# Editing an antibody against a MarR family regulator

Our target was a DNA-binding MarR family transcriptional regulator from Actinomycetes.

Target sequence: MTSEVPDLGIRTRVRQVTERQRLFEQSLTRALAVDAVGLDAMTHLMSAGPLTPTELAGRLGVSTAATTLVLNRLEAAGHVRRDRHPTDGRKLIVTASEESARRAQERVAPLIAGVEAVVADLDEAERATVQAFLDRLLAVYDAATD

Starting antibody Fv, with heavy (HC) and light (LC) chains each numbered sequentially: VH: QVQLQESGPGLVKPSETLSLTCTVSGFSVSDYDLHWVRQAPGKGLEWLGVIDDDGDPHYNTPFTSRLTISVDTSKNQFSLKLSSVTAADTAVYYCARLHEMTISHWGQGTLVTVSS VL: EIVLTQSPDFQSVTPKEKVTITCRASQSVEMFLHWYQQKPDQSPKLLIKHGKILASGIPSRFSGSGSGTDFTLTINSLEAEDAATYYCQQSLSGPGTFGQGTKLEIK

Predicted structure:
């Protein structure tokens, strides 16, 4: 006999979505010629704008020394530049290169557009149901991670 | 829950010193650049100065001779003193925190009127 | 000394219309240009950072564009709650210079 809770394939679909997201991120690392932590750094710089190395280290959850090594690799590959901070010349500011940001956005935009198209095909009641399910699922993940 | 709150007298006489305190919670005053901005009635925003996370103040040029910004880490507060005030210094005064290159958190503001 | 000039100073607008506000810097500020919303009797609220990045919690009807000297804030489908004064601010030189503000009122 199978599980006492019906498996409607929903749990499997959720797992498959997270795996597909991981594979998509791997495709980004290959396309941009960065490693996983480099991609994470680029994502933070694109979403927050320019950051100091200390702020970036905080977002990455690693030491400032580790962040410096990541930044050295990214700068050498042309993905970031480090300049003097506009208001405190003793600090550095890290900026994602516009070309690298554009290349990343070009690859992400079709995925976002595709997901939005899927959502647009749902009616109002279907969207509400999916939203409620996803909100509850996110809360389960948050509780498990804490 | 980052919060900033201005406090101080709402009325100051001409030629005296305007003195305000910003009390913060949810962060330490020693970890961020902290700003004062004012807005005269019906006018736009005017940046006054900053005290950086090393405790070094920097002032907007028109105010360098009259403005003092200081920090009290034991009370988690920072302060503004503006000397020799005139009616032109009547404004709402805001304290604010810089985060990631932007002024993202603002106090409620306090009106200070300079009048005899 | 960097001067930011906004246009227009004032605009009377109709809900659901597209609204465009511009900010011109007297010299390049690169991407260090930010937009704030201030509703009557409230403190300013960050809307757009670095010319085009939406701040946390800001509705997607707001967008920003530009770099260097010419920047634009767009509200794609105006809502009544968007009646406010909008300020640009540069952070390249010193802690910041503000534009003179653009007031939007709902018809």
């Amino acid at each position: 006999m199978t599980s006492e809770v019906p498996d409607l394939g929903i749990r499997t679909r959720v797992r498959q979505v997270t795996e597909r997201q991981r594979l998509f991120e791997q495709s980004l690392t290959r396309a941009l010629a960065v490693d996983a932590v480099g991609l994470d750094a680029m994502t933070h710089l694109m979403s927050a704008g320019p950051l100091t190395p200390t702020e970036l280290a905080g977002r990455l959850g690693v030491s400032t020394a580790a962040t410096t090594l990541v930044l050295n690799r990214l700068e050498a590959a042309g993905h970031v530049r480090r300049d003097r901070h506009p208001t405190d010349g003793r600090k550095l500011i890290v900026t994602a290169s516009e070309e690298s940001a554009r290349r990343a956005q070009e690859r992400v935009a079709p995925l976002i557009a595709g997901v939005e198209a899927v959502v647009a095909d749902l009616d109002e009641a279907e969207r509400a149901t999916v939203q409620a399910f996803l909100d509850r699922l996110l809360a389960v993940y948050d509780a498990a991670t804490d | 829950q980052v919060q900033l709150q201005e406090s101080g007298p709402g009325l100051v006489k001409p030629s005296e010193t305007l003195s305000l305190t910003c009390t913060v919670s949810g962060f330490s005053v020693s970890d961020y650049d902290l700003h004062w901005v004012r807005q005269a009635p019906g006018k736009g925003l005017e940046w006054l100065g900053v005290i950086d996370d090393d405790g070094d103040p920097h002032y907007n040029t028109p105010f360098t001779s009259r403005l003092t910004i200081s920090v009290d880490t034991s009370k988690n507060q920072f302060s503004l003193k503006l000397s020799s005030v005139t009616a032109a210094d009547t404004a709402v005064y805001y304290c604010a925190r810089l985060h990631e290159m932007t002024i993202s958190h603002w106090g409620q503001g306090t009106l200070v009127t300079v009048s005899s | 000394e960097i001067v930011l000039t906004q246009s227009p100073d004032f605009q009377s607008v109709t809900p659901k219309e597209k609204v465009t506000i511009t900010c011109r810097a007297s010299q390049s500020v690169e991407m260090f240009l930010h937009w704030y919303q201030q509703k009557p009797d409230q403190s300013p609220k960050l809307l757009i950072k670095h010319g085009k990045i939406l701040a946390s919690g800001i509705p997607s009807r707001f967008s920003g564009s530009g770099s260097g000297t010419d920047f634009t804030l767009t509200i794609n489908s105006l809502e009544a709650e968007d009646a406010a004064t909008y300020y640009c601010q540069q952070s390249l030189s010193g802690p910041g210079t503000f534009g003179q503000g653009t007031k939007l009122e709902i018809k």

All the structures and binding effects that follow were predicted by computation, and none was measured.

## 1. LC H50L/L92V

Our first mutant, LC H50L/L92V, was predicted to diminish binding relative to the starting design, our initial reference. LC H50, in CDR-L2, had rested against target G49 and P50, while LC L92, in CDR-L3, had only grazed target P86. The mutant could not be placed reliably on the target, and the pairing left us unable to blame either edit alone. The reference stayed.

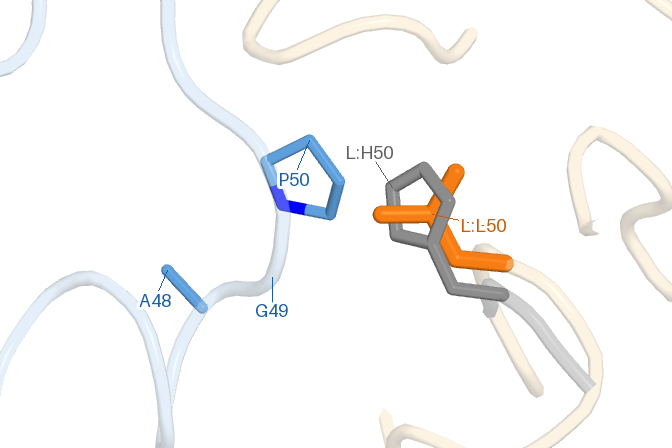
LC H50L beside target A48, G49 and P50, with the old side chain in gray, the new one in orange and target residues in blue. These views use one predicted model apiece and draw its polar contacts as dashes; the discussion ignores those that don't recur across predictions.

## 2. LC H50I

LC H50I came out behind in the prediction, again without a dependable binding pose, and was dropped. This time the position was isolated. Perhaps the flat histidine ring fitted against target G49 and P50 in a way that a branched aliphatic side chain could not.

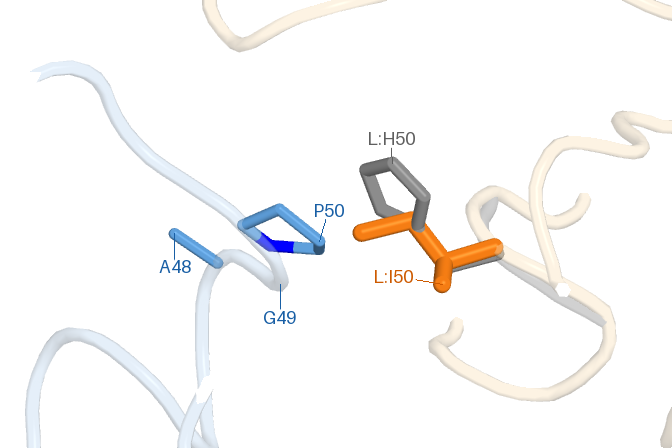
LC H50I, overlaid on the reference pose, near target A48, G49 and P50.

## 3. LC G96Y

LC G96Y was predicted to stabilize the complex. This CDR-L3 glycine had made no lasting contact, whereas tyrosine reached P86 and T87 in a target loop. Elsewhere, HC D33 gained a salt bridge to target K91, and HC H58 a hydrogen bond to the backbone of target T87. The ring may have filled empty space and helped seat that loop. This mutant became the reference.

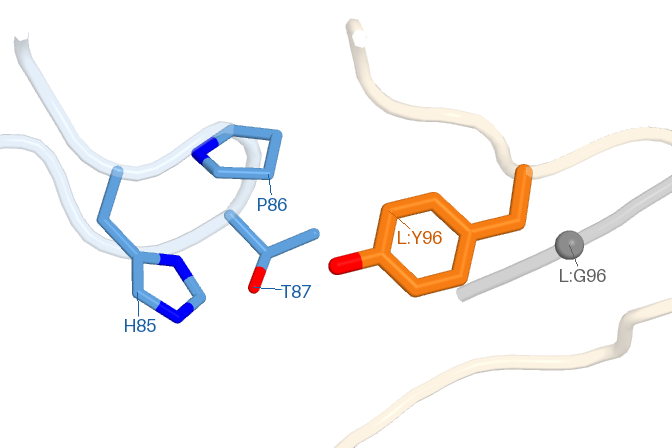
LC G96Y with target H85, P86 and T87.

## 4. HC D56F

HC D56F was predicted to be roughly neutral. The CDR-H2 aspartate had formed a salt bridge with target R90, and phenylalanine leaned against that same arginine. Arginine can partner both acids and aromatic rings, so one interaction may have offset the loss of the other. The edit was not kept.

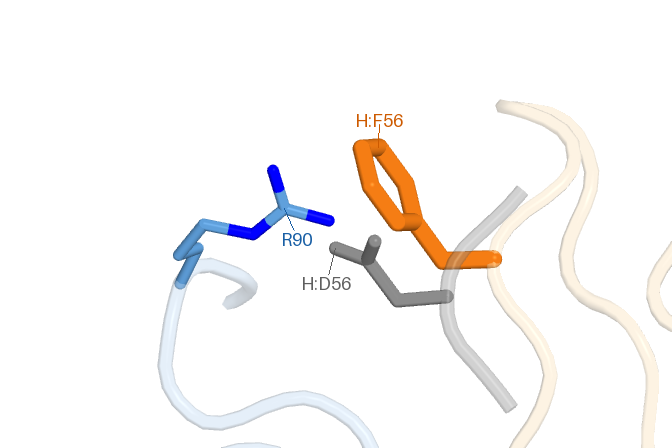
HC D56F next to target R90.

## 5. HC D33T/LC H50A

HC D33T/LC H50A fell far behind in the prediction and was discarded. It removed both the CDR-H1 charge that paired with target K91 and the ring that lay against target G49 and P50. No trustworthy pose emerged, and either loss, or both, could have been responsible.

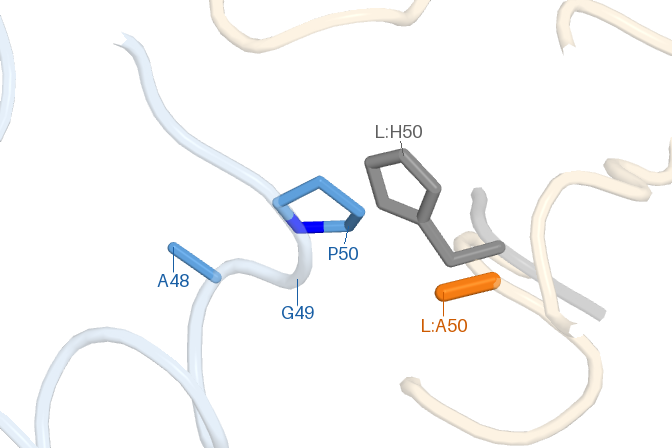
LC H50A near target A48, G49 and P50.

## 6. LC H50A/S91T

LC H50A/S91T was predicted to be strongly deleterious, so the reference stood. LC S91, in CDR-L3, had only brushed target P86, and the mutant's placement was uncertain. Notice that every mutant lacking LC H50 had fared poorly. That made the missing histidine the natural suspect, although alanine was never tested alone.

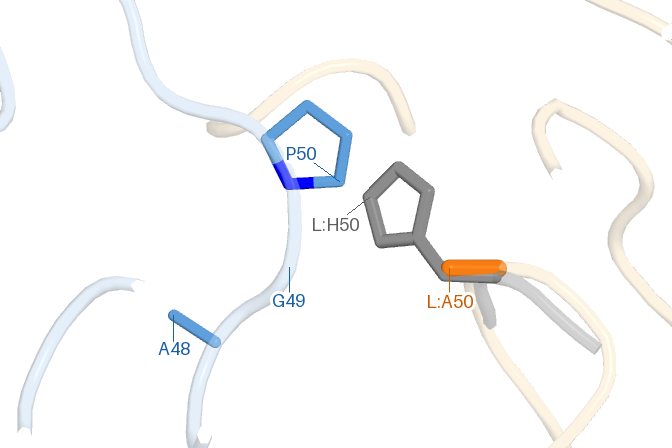
The LC H50A edit of this pair, with target A48, G49 and P50.

## 7. LC G94V

With LC G94V, predicted binding was essentially unchanged. The CDR-L3 glycine had skimmed target P86 and T87. Valine made fuller contact with T87, but the salt bridge between HC D56 and target R90 disappeared, possibly cancelling any gain. The glycine stayed.

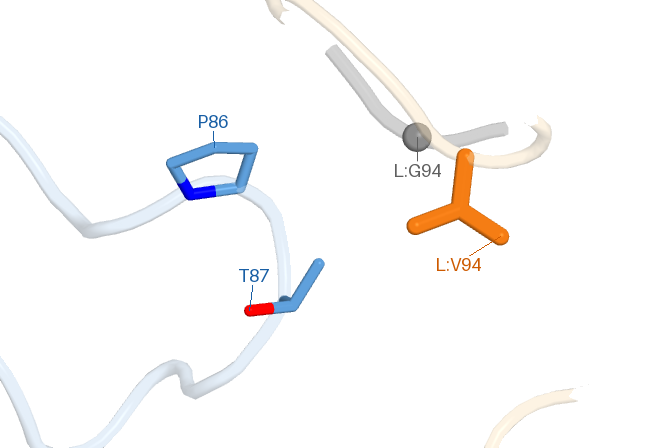
LC G94V beside target P86 and T87.

## 8. HC H99G/LC I53F

HC H99G/LC I53F was predicted to destabilize the complex and was set aside. In CDR-L2, phenylalanine spread across target M46, S47, A48 and G49, where isoleucine had met only A48. HC position 99, in CDR-H3, remained in marginal contact with target E55.

Why was broader contact not enough? LC F32 gained contact with target P86, but LC K49 came near the similarly charged target R59. LC E30 also lost its salt bridge to target R81, and HC H58 its hydrogen bond to target T87. Those changes, or a CDR-H3 loosened by glycine, may have outweighed the packing.

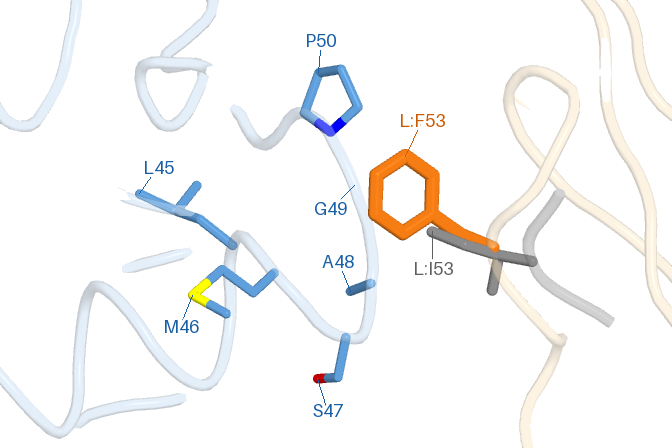
LC I53F along target residues L45 through P50.

## 9. HC E100M

HC E100M was predicted to diminish binding sharply. Consider what this CDR-H3 glutamate had been doing: it lay against target L51 and E55, made a backbone hydrogen bond to E55, and formed a salt bridge with target R59. Methionine offered similar length without the charge, and gave no reliable pose. The salt bridge therefore looked important, and glutamate was retained.

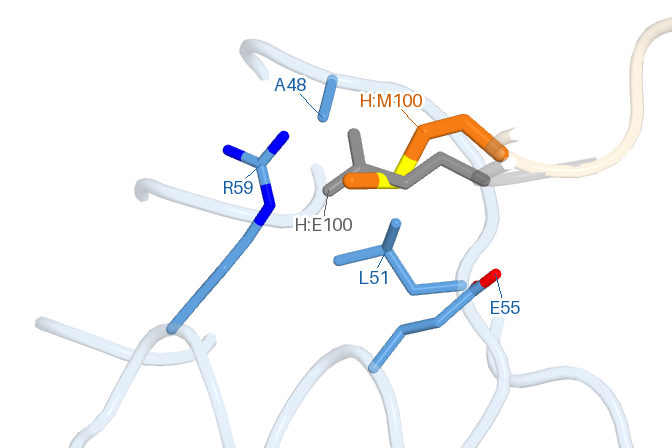
HC E100M among target A48, L51, E55 and R59.

## 10. HC D56Y/H99N

HC D56Y/H99N came out about level in the prediction and was not adopted. Tyrosine gave up the salt bridge to target R90 and found no stable partner, while asparagine, like histidine before it, hardly reached target E55. HC D53 also ceased to crowd the similarly charged target D88. Together with HC D56F, this suggested that the bridge from position 56 was dispensable.

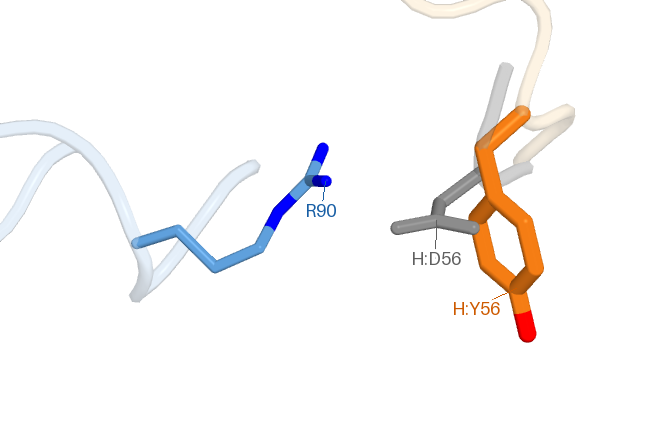
HC D56Y with target R90.

## 11. HC M101L/LC I53Y

HC M101L/LC I53Y was predicted to be beneficial, and both edits entered the reference. In CDR-H3, methionine had touched target H85, P86 and I93; leucine instead met P50, L51, T52 and I93. Tyrosine extended the reach of LC position 53 from target A48 to M46, G49 and P50 as well.

The antibody also shifted on the target. HC D53 switched its salt bridge from target K91 to R90, HC D53 and D54 escaped the like charge of target D88, and LC F32 settled against target P86 and I93. Better packing and less repulsion plausibly both helped, but neither edit could take sole credit.

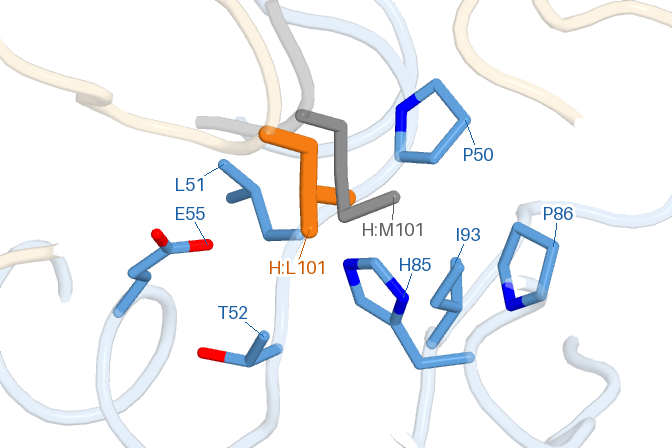
HC M101L with target P50, L51, T52, H85, P86 and I93.

## 12. HC L101W

HC L101W was predicted to destabilize the complex severely. Leucine had nestled among target P50, L51, T52 and I93, whereas tryptophan yielded no credible pose. A site that had accepted methionine and leucine probably lacked room for a rigid double ring. Leucine remained.

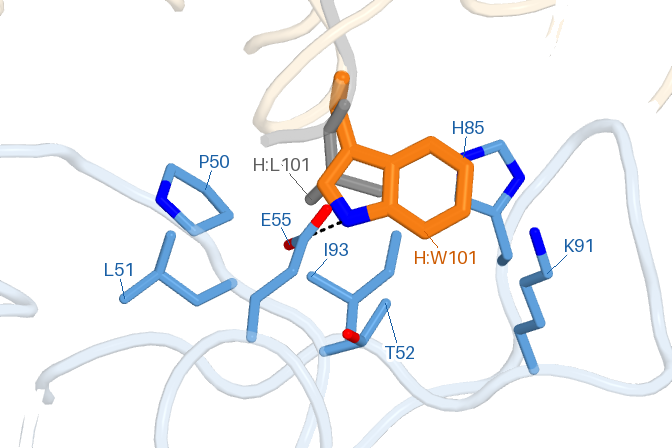
HC L101W near target P50, L51, T52 and I93.

## 13. LC K49V

The prediction put LC K49V far behind the reference, which was kept. This framework lysine had touched target A48 and hydrogen-bonded to its backbone, despite sitting near the positive target R59. You might have expected removing that repulsion to help. But valine lacked both the reach and the donor group, which may have mattered more. With the mutant's pose unresolved, that remained an inference.

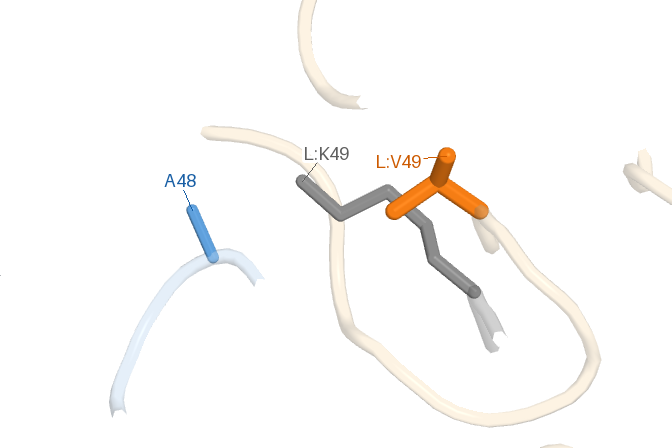
LC K49V beside target A48.

## 14. LC F32W

LC F32W was predicted to boost binding greatly and became the reference. In CDR-L1, phenylalanine had covered target P86 and I93. Tryptophan preserved those contacts and added target H85. Here the larger ring apparently had room to extend an existing patch.

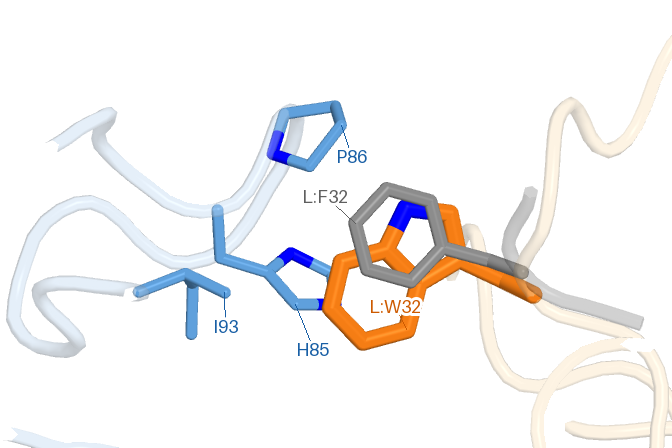
LC F32W against target H85, P86 and I93.

## 15. HC E100L

HC E100L was predicted to be highly deleterious and was rejected. Glutamate had still engaged target L51, E55 and R59, and with leucine no convincing pose was found. Both hydrophobic replacements had thus fared badly, consistent with a need for negative charge opposite R59.

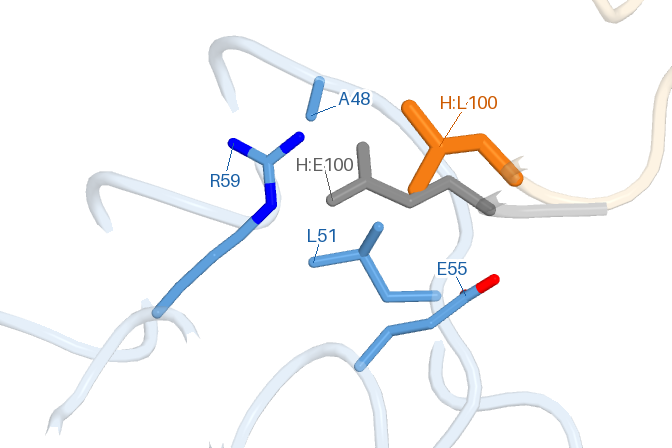
HC E100L among target A48, L51, E55 and R59.

## What the predictions favored

The best design was mutant 14, carrying HC M101L and LC F32W/I53Y/G96Y. It came out far ahead of the start in the prediction, with an interface modelled at moderate confidence.

Final sequence: VH: QVQLQESGPGLVKPSETLSLTCTVSGFSVSDYDLHWVRQAPGKGLEWLGVIDDDGDPHYNTPFTSRLTISVDTSKNQFSLKLSSVTAADTAVYYCARLHELTISHWGQGTLVTVSS VL: EIVLTQSPDFQSVTPKEKVTITCRASQSVEMWLHWYQQKPDQSPKLLIKHGKYLASGIPSRFSGSGSGTDFTLTINSLEAEDAATYYCQQSLSGPYTFGQGTKLEIK

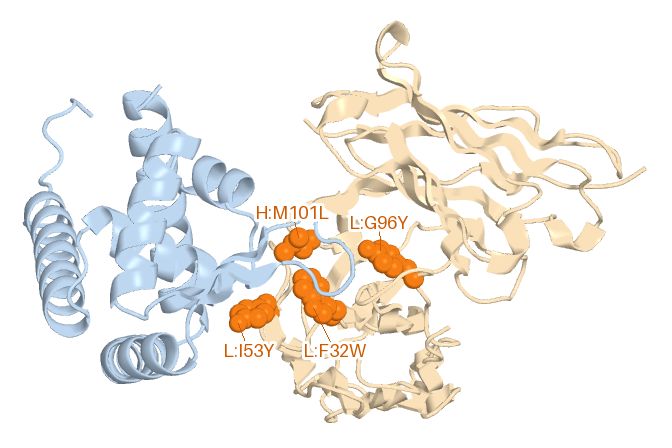
The whole final complex, with the target in pale blue, the binder in pale orange and side chains that differ from the start as orange spheres.

So what did this target want? The predictions favored rings against its loops: LC W32 on target H85, P86 and the nearby strand residue I93, and LC H50 and Y53 around target P50. Tyrosine was also favored at LC 96, although it was not among the final contacts, where LC S91, L92 and S93 held target H85 through T87. HC 101 suited a medium-sized hydrophobic side chain against target P50, L51 and I93.

Around that packing, the predictions favored glutamate at HC 100 opposite target R59, and lysine at LC 49 reaching the backbone of target A48. The acidic HC D33, D52 and D53 met target R90, with D33 also bridging to K91, while HC 56 tolerated change. The edits to avoid were those that removed the LC H50 ring, made HC E100 hydrophobic, shortened LC K49 to valine or forced tryptophan into HC 101.